Scientist: What surface does this minibinder cover on its target, a DUF6705 domain-containing protein from Flavobacterium?

The target sequence: MKKILYSSIASMATLYGCAQSPVIDRFGGSTIGKVENAYYKDVNGLLNQYVGTWIYSNGNTTLKIIFIKKPMTYVSSFKNYYEDYLVGEFQYIENGVEKVNTLPNLSASYSDIMDYNLFSVAMMKKDSYPLCPECGEDERRLLMFFNEPSRRNIWNGISNNFVIRKFIQNGQEKLKVQFVYTGNGLETLNSPDGQFTNINSFNVPYGEYILTKQP

The starting binder: EYDRLQIALIKVFYRQLKRTGVKLTEEELYEEFVAVIKANLGPDYDPTEEEYEEMFELFLEFEEIQK

Backbone model:
Amino acid sequence: MKKILYSSIASMATLYGCAQSPVIDRFGGSTIGKVENAYYKDVNGLLNQYVGTWIYSNGNTTLKIIFIKKPMTYVSSFKNYYEDYLVGEFQYIENGVEKVNTLPNLSASYSDIMDYNLFSVAMMKKDSYPLCPECGEDERRLLMFFNEPSRRNIWNGISNNFVIRKFIQNGQEKLKVQFVYTGNGLETLNSPDGQFTNINSFNVPYGEYILTKQP
Amino acid sequence: EYDRLQIALIKVFYRQLKRTGVKLTEEELYEEFVAVIKANLGPDYDPTEEEYEEMFELFLEFEEIQK
Repeated sequence: MKKILYSSIASMATLYGCAQSPVIDRFGGSTIGKVENAYYKDVNGLLNQYVGTWIYSNGNTTLKIIFIKKPMTYVSSFKNYYEDYLVGEFQYIENGVEKVNTLPNLSASYSDIMDYNLFSVAMMKKDSYPLCPECGEDERRLLMFFNEPSRRNIWNGISNNFVIRKFIQNGQEKLKVQFVYTGNGLETLNSPDGQFTNINSFNVPYGEYILTKQP
Repeated sequence: EYDRLQIALIKVFYRQLKRTGVKLTEEELYEEFVAVIKANLGPDYDPTEEEYEEMFELFLEFEEIQK
């Protein structure tokens, strides 16, 4: 089964002979990354609904997230292709104390999309973990991977999944974020100096957040 | 066909391996790879050892391509 991604080399060579690169629906159900030089495009603009500035507040604790769309981003993988991404950065203040602020990173143009502290991965159904019983049957949520600069040397044993649901409440645009610890992490080596660590969380706590879109 | 999440995790694991410069035996690398997969899949996801080995083989193919 693993060789299916690379099957039909002769067929792909024929496609290259046409000197055209296909545009493929990023979210259309096709396996991503099978076609050299393809553009996996968000043809229906599904990422657009998340773009903007979003704030969670509870007393003196805030989580501010800014999402932007990065179109036609080059990806080097099993094949080389282009893909649309949503990327983001954030600021977390806990009881009036800023714990982490990555918002300045939005001004950077990283060649590797994974250098953003939030980047889109896939759409999720209601019955994928974490569950969304309130989601409609055909509703999808966006899976993103989350990181923090202080945690980038911790490459295993830490849960990175950051799931967002867009909804409307009382005429306001809202995001429900499910940032959940799976409980499956292990202690591992996590640093160039070879020291073991058991750090398995971020400065932004795991949990659920309801954020409101800002003007 | 491979799950978009699994492919994304393979890329993340590779990038972290390169970024940290950690030197691991193949067995240690497998254990760390499995840990990354488990940390980012739900608690009801229960791959067999064969399925983890298949995912690891795919990671090794990815790693070879990046050389």

Colleague: It covers a largely hydrophobic patch of strands, bordered by loops and short helices carrying aromatic and charged side chains. Every structure and outcome here is a computational prediction, with no assay behind it.

Scientist: Each round tests a swap against the baseline, the best design so far. Does Q66H, in helix 3, compromise recognition?

Colleague: No, predicted recognition improves, so H66 stays. Glutamine only grazes the target's S76 and S77. Histidine rests against both and hydrogen-bonds to the S77 backbone, probably securing this end of the helix.

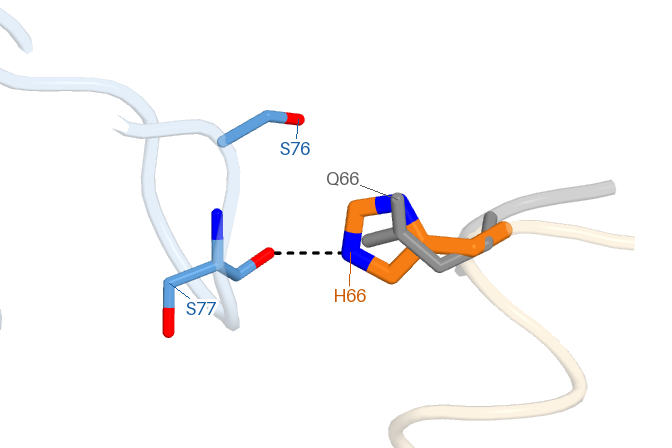
Q66H beside target S76 and S77, with the old side chain gray, the new one orange and target residues blue. Dashes in these pictures mark polar contacts in a single prediction; the description keeps to bonds found in a majority of the models.

Scientist: Is E32F, in helix 2, a neutral change?

Colleague: No, it's predicted to be detrimental. Glutamate hydrogen-bonds to target N156 and the L189 backbone. Phenylalanine cannot, and lies against target I158 and L186 in a shifted pose, apparently a poor trade.

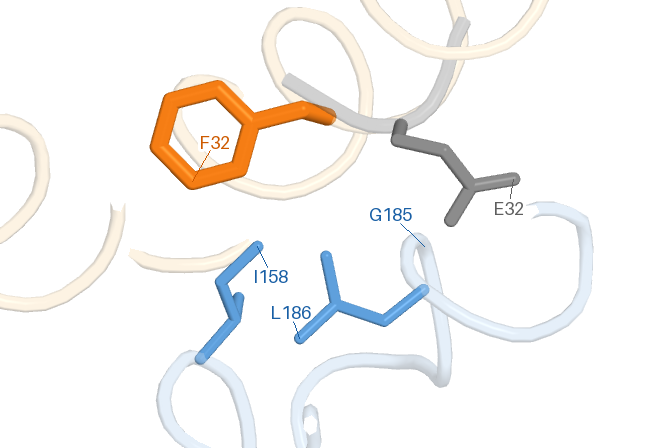
E32F near target I158 and L186, with the old binder laid onto the new pose.

Scientist: Would E32K bind better or worse than the baseline?

Colleague: Neither, it's predicted to be about the same, so E32 remains. Lysine loses those hydrogen bonds and just brushes target W155. New backbone bonds to target T182 and G183 may compensate.

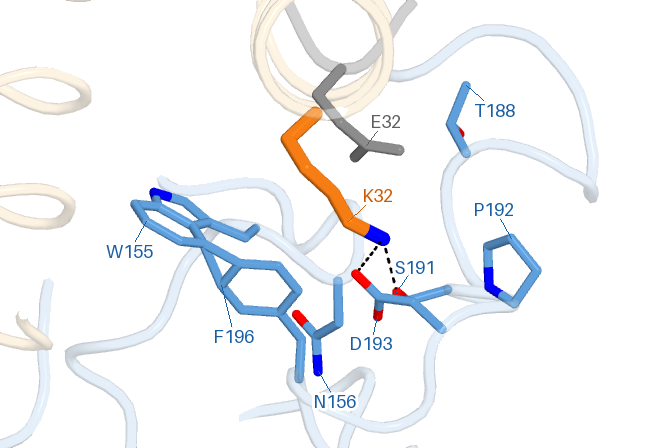
E32K near target W155, N156, S191 and P192.

Scientist: Does H66N compromise recognition?

Colleague: Yes, in the model it does. Asparagine scarcely reaches target S76 and loses the bond to S77, suggesting that polarity alone can't replace the ring's reach and packing.

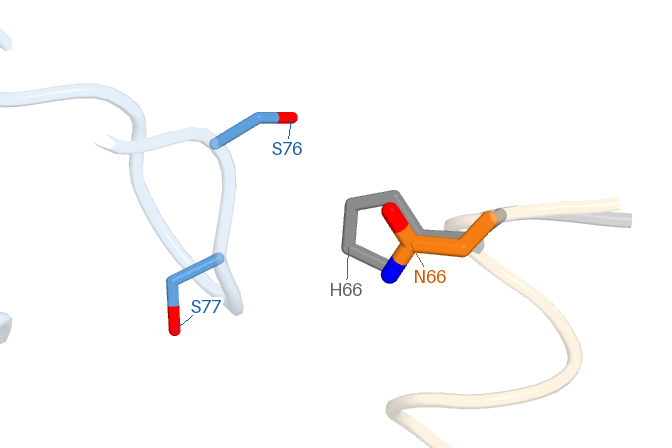
H66N beside target S76 and S77.

Scientist: Is E32Q neutral for binding?

Colleague: No, it's predicted to be beneficial and joins the baseline. Glutamine still lies against target W155, but trades glutamate's hydrogen bonds for ones to W155 and the N190 backbone. An uncharged amide, able to donate and accept, seems to suit these loops.

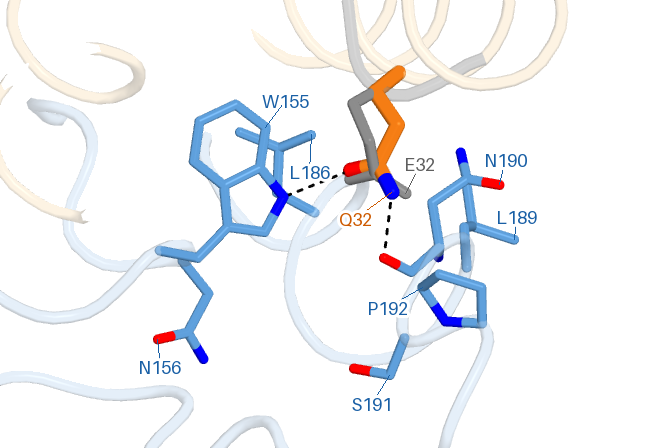
E32Q among target W155, N156, L189 and N190.

Scientist: I'm considering ordering K11F, in helix 1. Better or worse?

Colleague: Worse; predicted binding drops. Phenylalanine keeps lysine's contacts with target S77 and M114 and adds V75, so local packing doesn't explain it. Losses elsewhere, including the binder's Q32 bond to target N190, may matter.

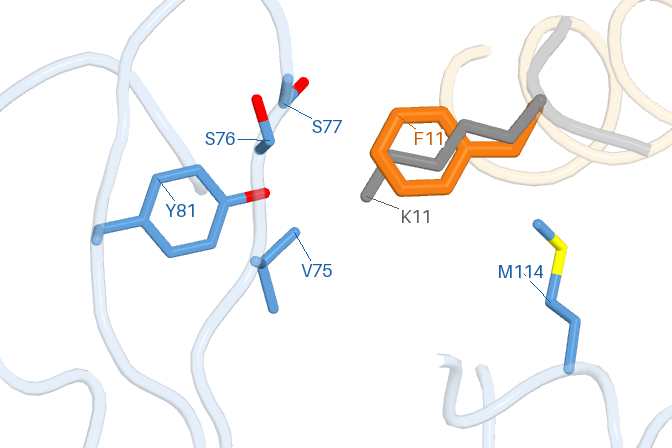
K11F near target V75, S77 and M114.

Scientist: Does Q16I, further along that helix, compromise recognition?

Colleague: Yes, predicted recognition suffers. Glutamine hydrogen-bonds to the target backbone at R152 and I154 while touching W155 and I158. Isoleucine retains only W155, and the missing amide is the likely cost.

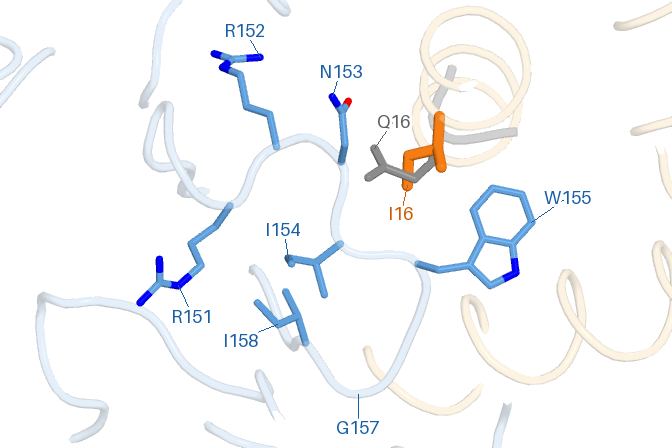
Q16I beside target R152, I154, W155 and I158.

Scientist: Is L5I, early in helix 1, neutral?

Colleague: Yes, neutral in the prediction, and it isn't kept. Leucine meets L143 and F145 on the target's strands, while isoleucine meets only L143. New backbone bonds from the binder's A39 may offset that.

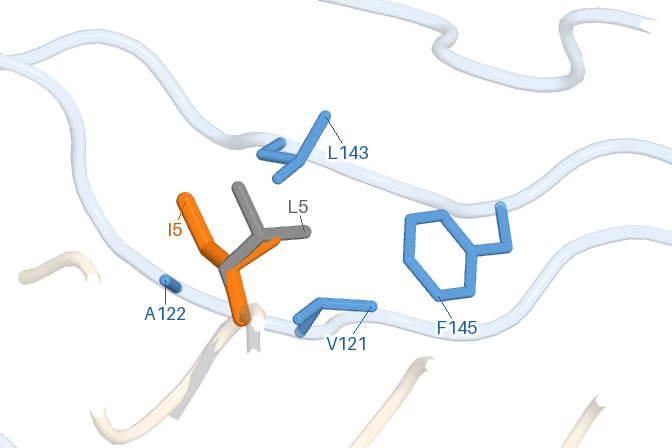
L5I near target L143 and F145.

Scientist: Does V36W, in helix 2, bind better or worse?

Colleague: Neither, computed binding is similar, so valine stays. It nestles against target I158 and L186, whereas the bulkier tryptophan lies on G157. The binder shifts and exchanges hydrogen bonds, seemingly breaking even.

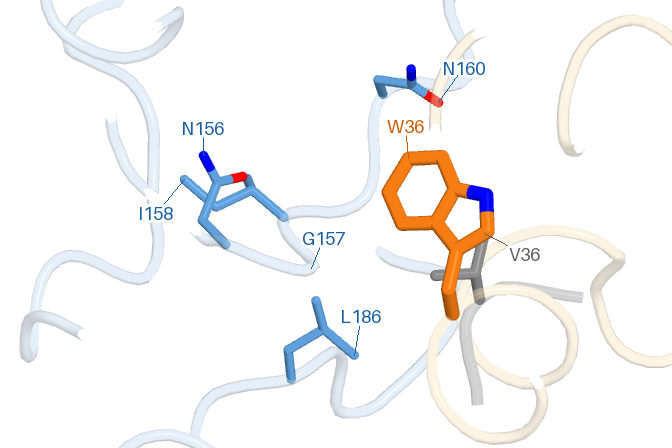
V36W near target G157, I158 and L186.

Scientist: Does K11L compromise recognition?

Colleague: Yes, severely, the model says. Leucine contacts target I32 and F78 instead of S77 and M114, and the repositioned binder's L5 and A8 leave target F145. Both hydrophobic replacements fare worse, hinting that lysine's polar tip matters.

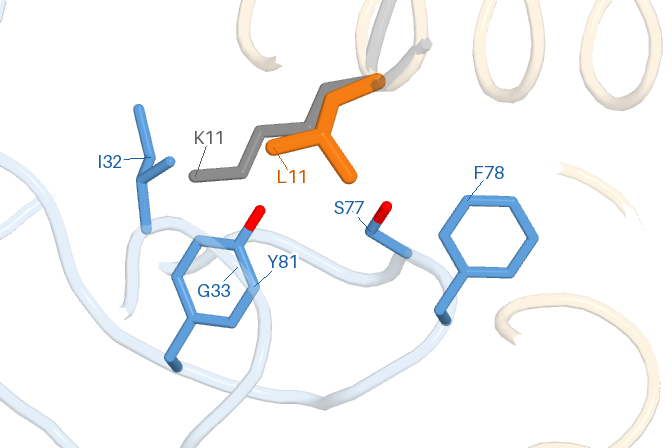
K11L near target I32, S77 and F78, with the old binder laid onto the new pose.

Scientist: Is V22W, in the loop after helix 1, neutral?

Colleague: No, it's expected to hurt. Valine sits against target W155, while tryptophan only skims N156 and S191 as the pose changes. The large ring probably can't fit where valine does.

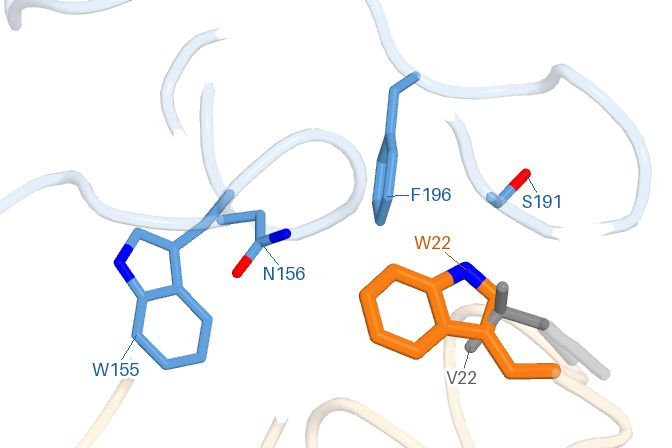
V22W near target W155, N156 and S191.

Scientist: If I order L5H, should I expect better or worse binding?

Colleague: Better; predicted binding improves, making this the baseline. Histidine preserves leucine's contacts with target L143 and F145 and adds a hydrogen bond to N161. Isoleucine offers neither that bond nor the F145 contact, so the combination plausibly explains the gain.

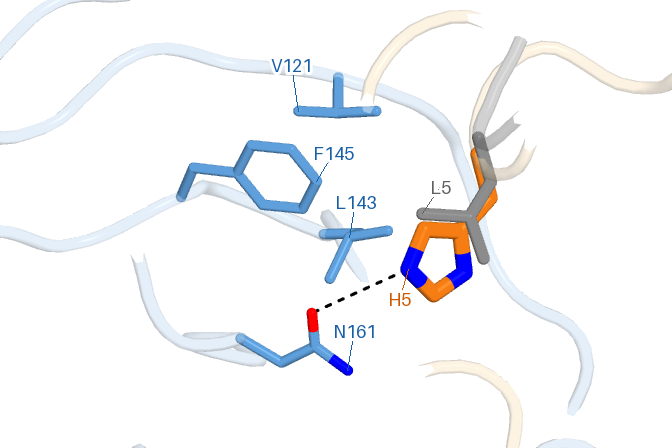
L5H beside target L143, F145 and N161.

Scientist: Does F62R, in helix 3, compromise recognition?

Colleague: Yes, the predicted loss is large. Phenylalanine presses against target S77 and F78. Arginine instead hydrogen-bonds to target T31, the binder moves, and its H5 leaves target F145. That aromatic packing likely helps hold the whole orientation.

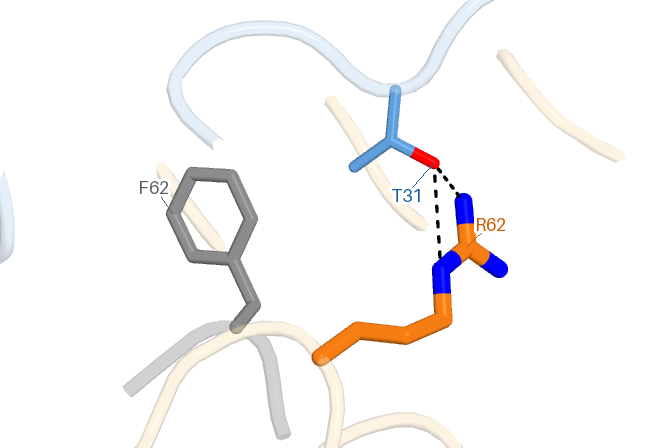
F62R beside target T31, with the old binder laid onto the new pose.

Scientist: Is A39G, in helix 2, a neutral swap?

Colleague: Yes, as modelled, and alanine stays. Its contact with target N184 gives way to glancing ones with T182 and G183, so the methyl group appears to contribute little.

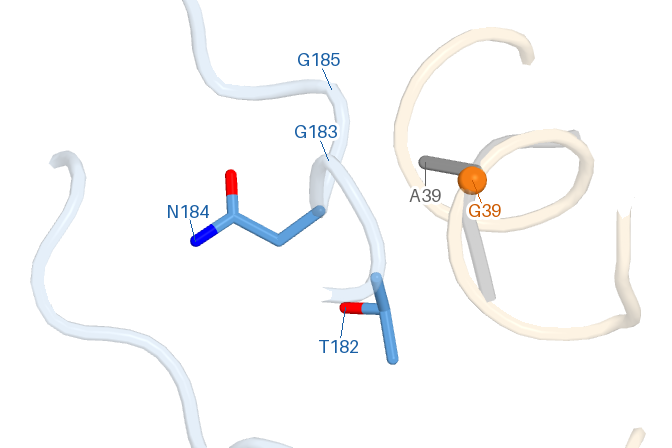
A39G near target T182, G183 and N184.

Scientist: And E28H, in the same helix: better or worse?

Colleague: Worse; computed binding falls. Neither side chain has a lasting contact with the target, so there is no direct explanation, though the binder's V12 loses target I158 and its R19 loses a bond to the target's R152 backbone.

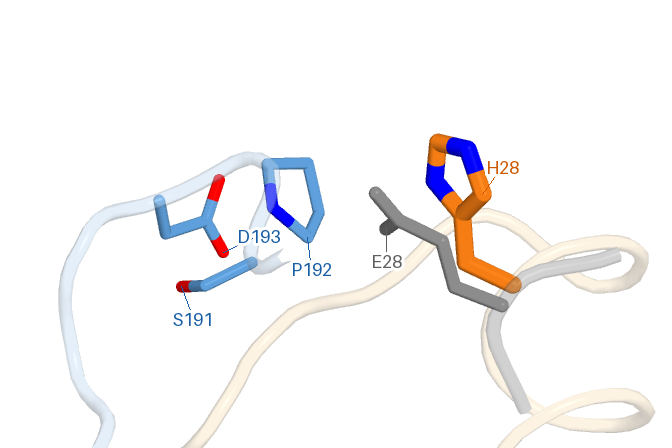
E28H with target S191, P192 and D193.

Scientist: Does Q32K compromise recognition?

Colleague: Yes, predicted recognition weakens. Lysine still touches target W155, but the hydrogen bond to it and the L186 contact disappear as the pose shifts. Again, the amide looks the better match.

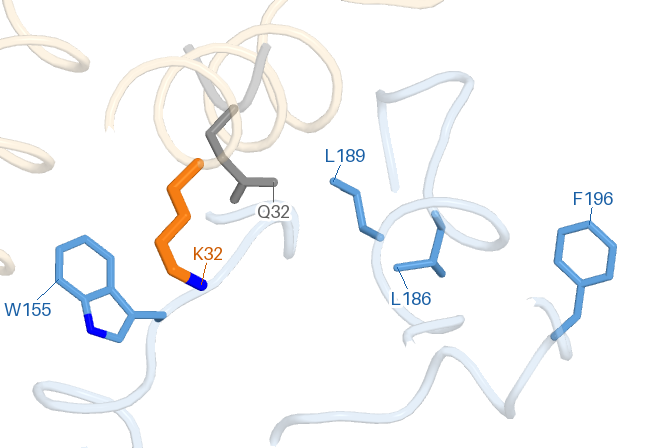
Q32K near target W155 and L186.

Scientist: Is L58W, in helix 3, neutral?

Colleague: No, it's predicted to be strongly detrimental. Leucine leans on target F78, while tryptophan finds no stable partner. Its bulk may displace the binder, whose H5 and A8 both lose target F145.

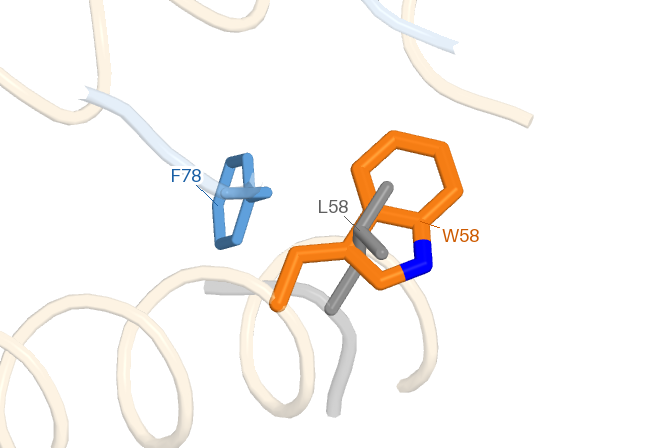
L58W with target F78.

Scientist: Would L17V, in helix 1, bind better or worse?

Colleague: Worse, by prediction. Both residues touch target W155, so that contact doesn't explain it. The binder's V12 and R19 lose interactions, perhaps because the shorter, branched valine supports the helix less well.

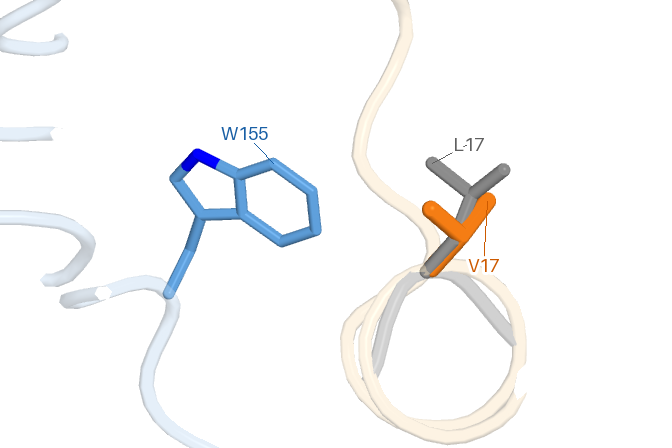
L17V beside target W155.

Scientist: Which design comes out best overall?

Colleague: The one carrying Q66H, E32Q and L5H. It is predicted to bind far better than the start, with a confidently modelled interface.

Its sequence: EYDRHQIALIKVFYRQLKRTGVKLTEEELYEQFVAVIKANLGPDYDPTEEEYEEMFELFLEFEEIHK

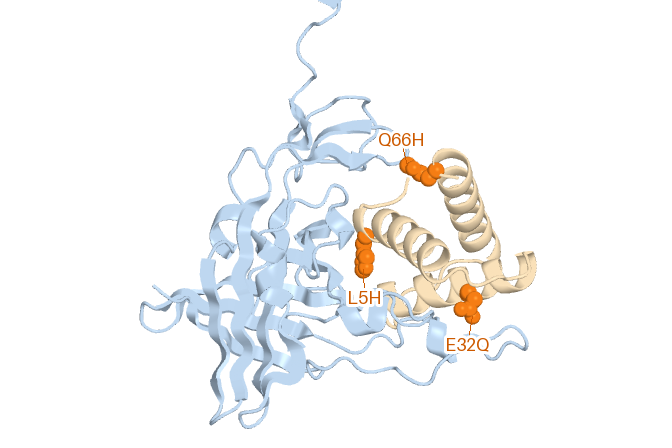
The final complex, with the target pale blue, the binder pale orange and the L5H, E32Q and Q66H side chains as orange spheres.

Scientist: So what does this target want from a binder?

Colleague: The predictions favor snug packing around three target aromatics. F145 takes the binder's H5, A8, L9 and V12. W155 is surrounded by binder residues including F13, Q16, L17, V22 and Q32, and F78 meets the binder's hydrophobic L58, F62 and I65.

They also favor side chains that pack and hydrogen-bond at once: histidine at binder positions 5 and 66, glutamine at 16 and 32, and lysine at 11. Salt bridges flank these, such as the binder's R15 with target D112 and D115.

On the binder, they argue against hydrophobic replacements at 11, 16 and 32, tryptophan at 22 or 58, arginine at 62, and shorter side chains at 17 or 66. The largest predicted losses all come with a shifted pose and lost packing on target F145, so that contact looks especially worth protecting.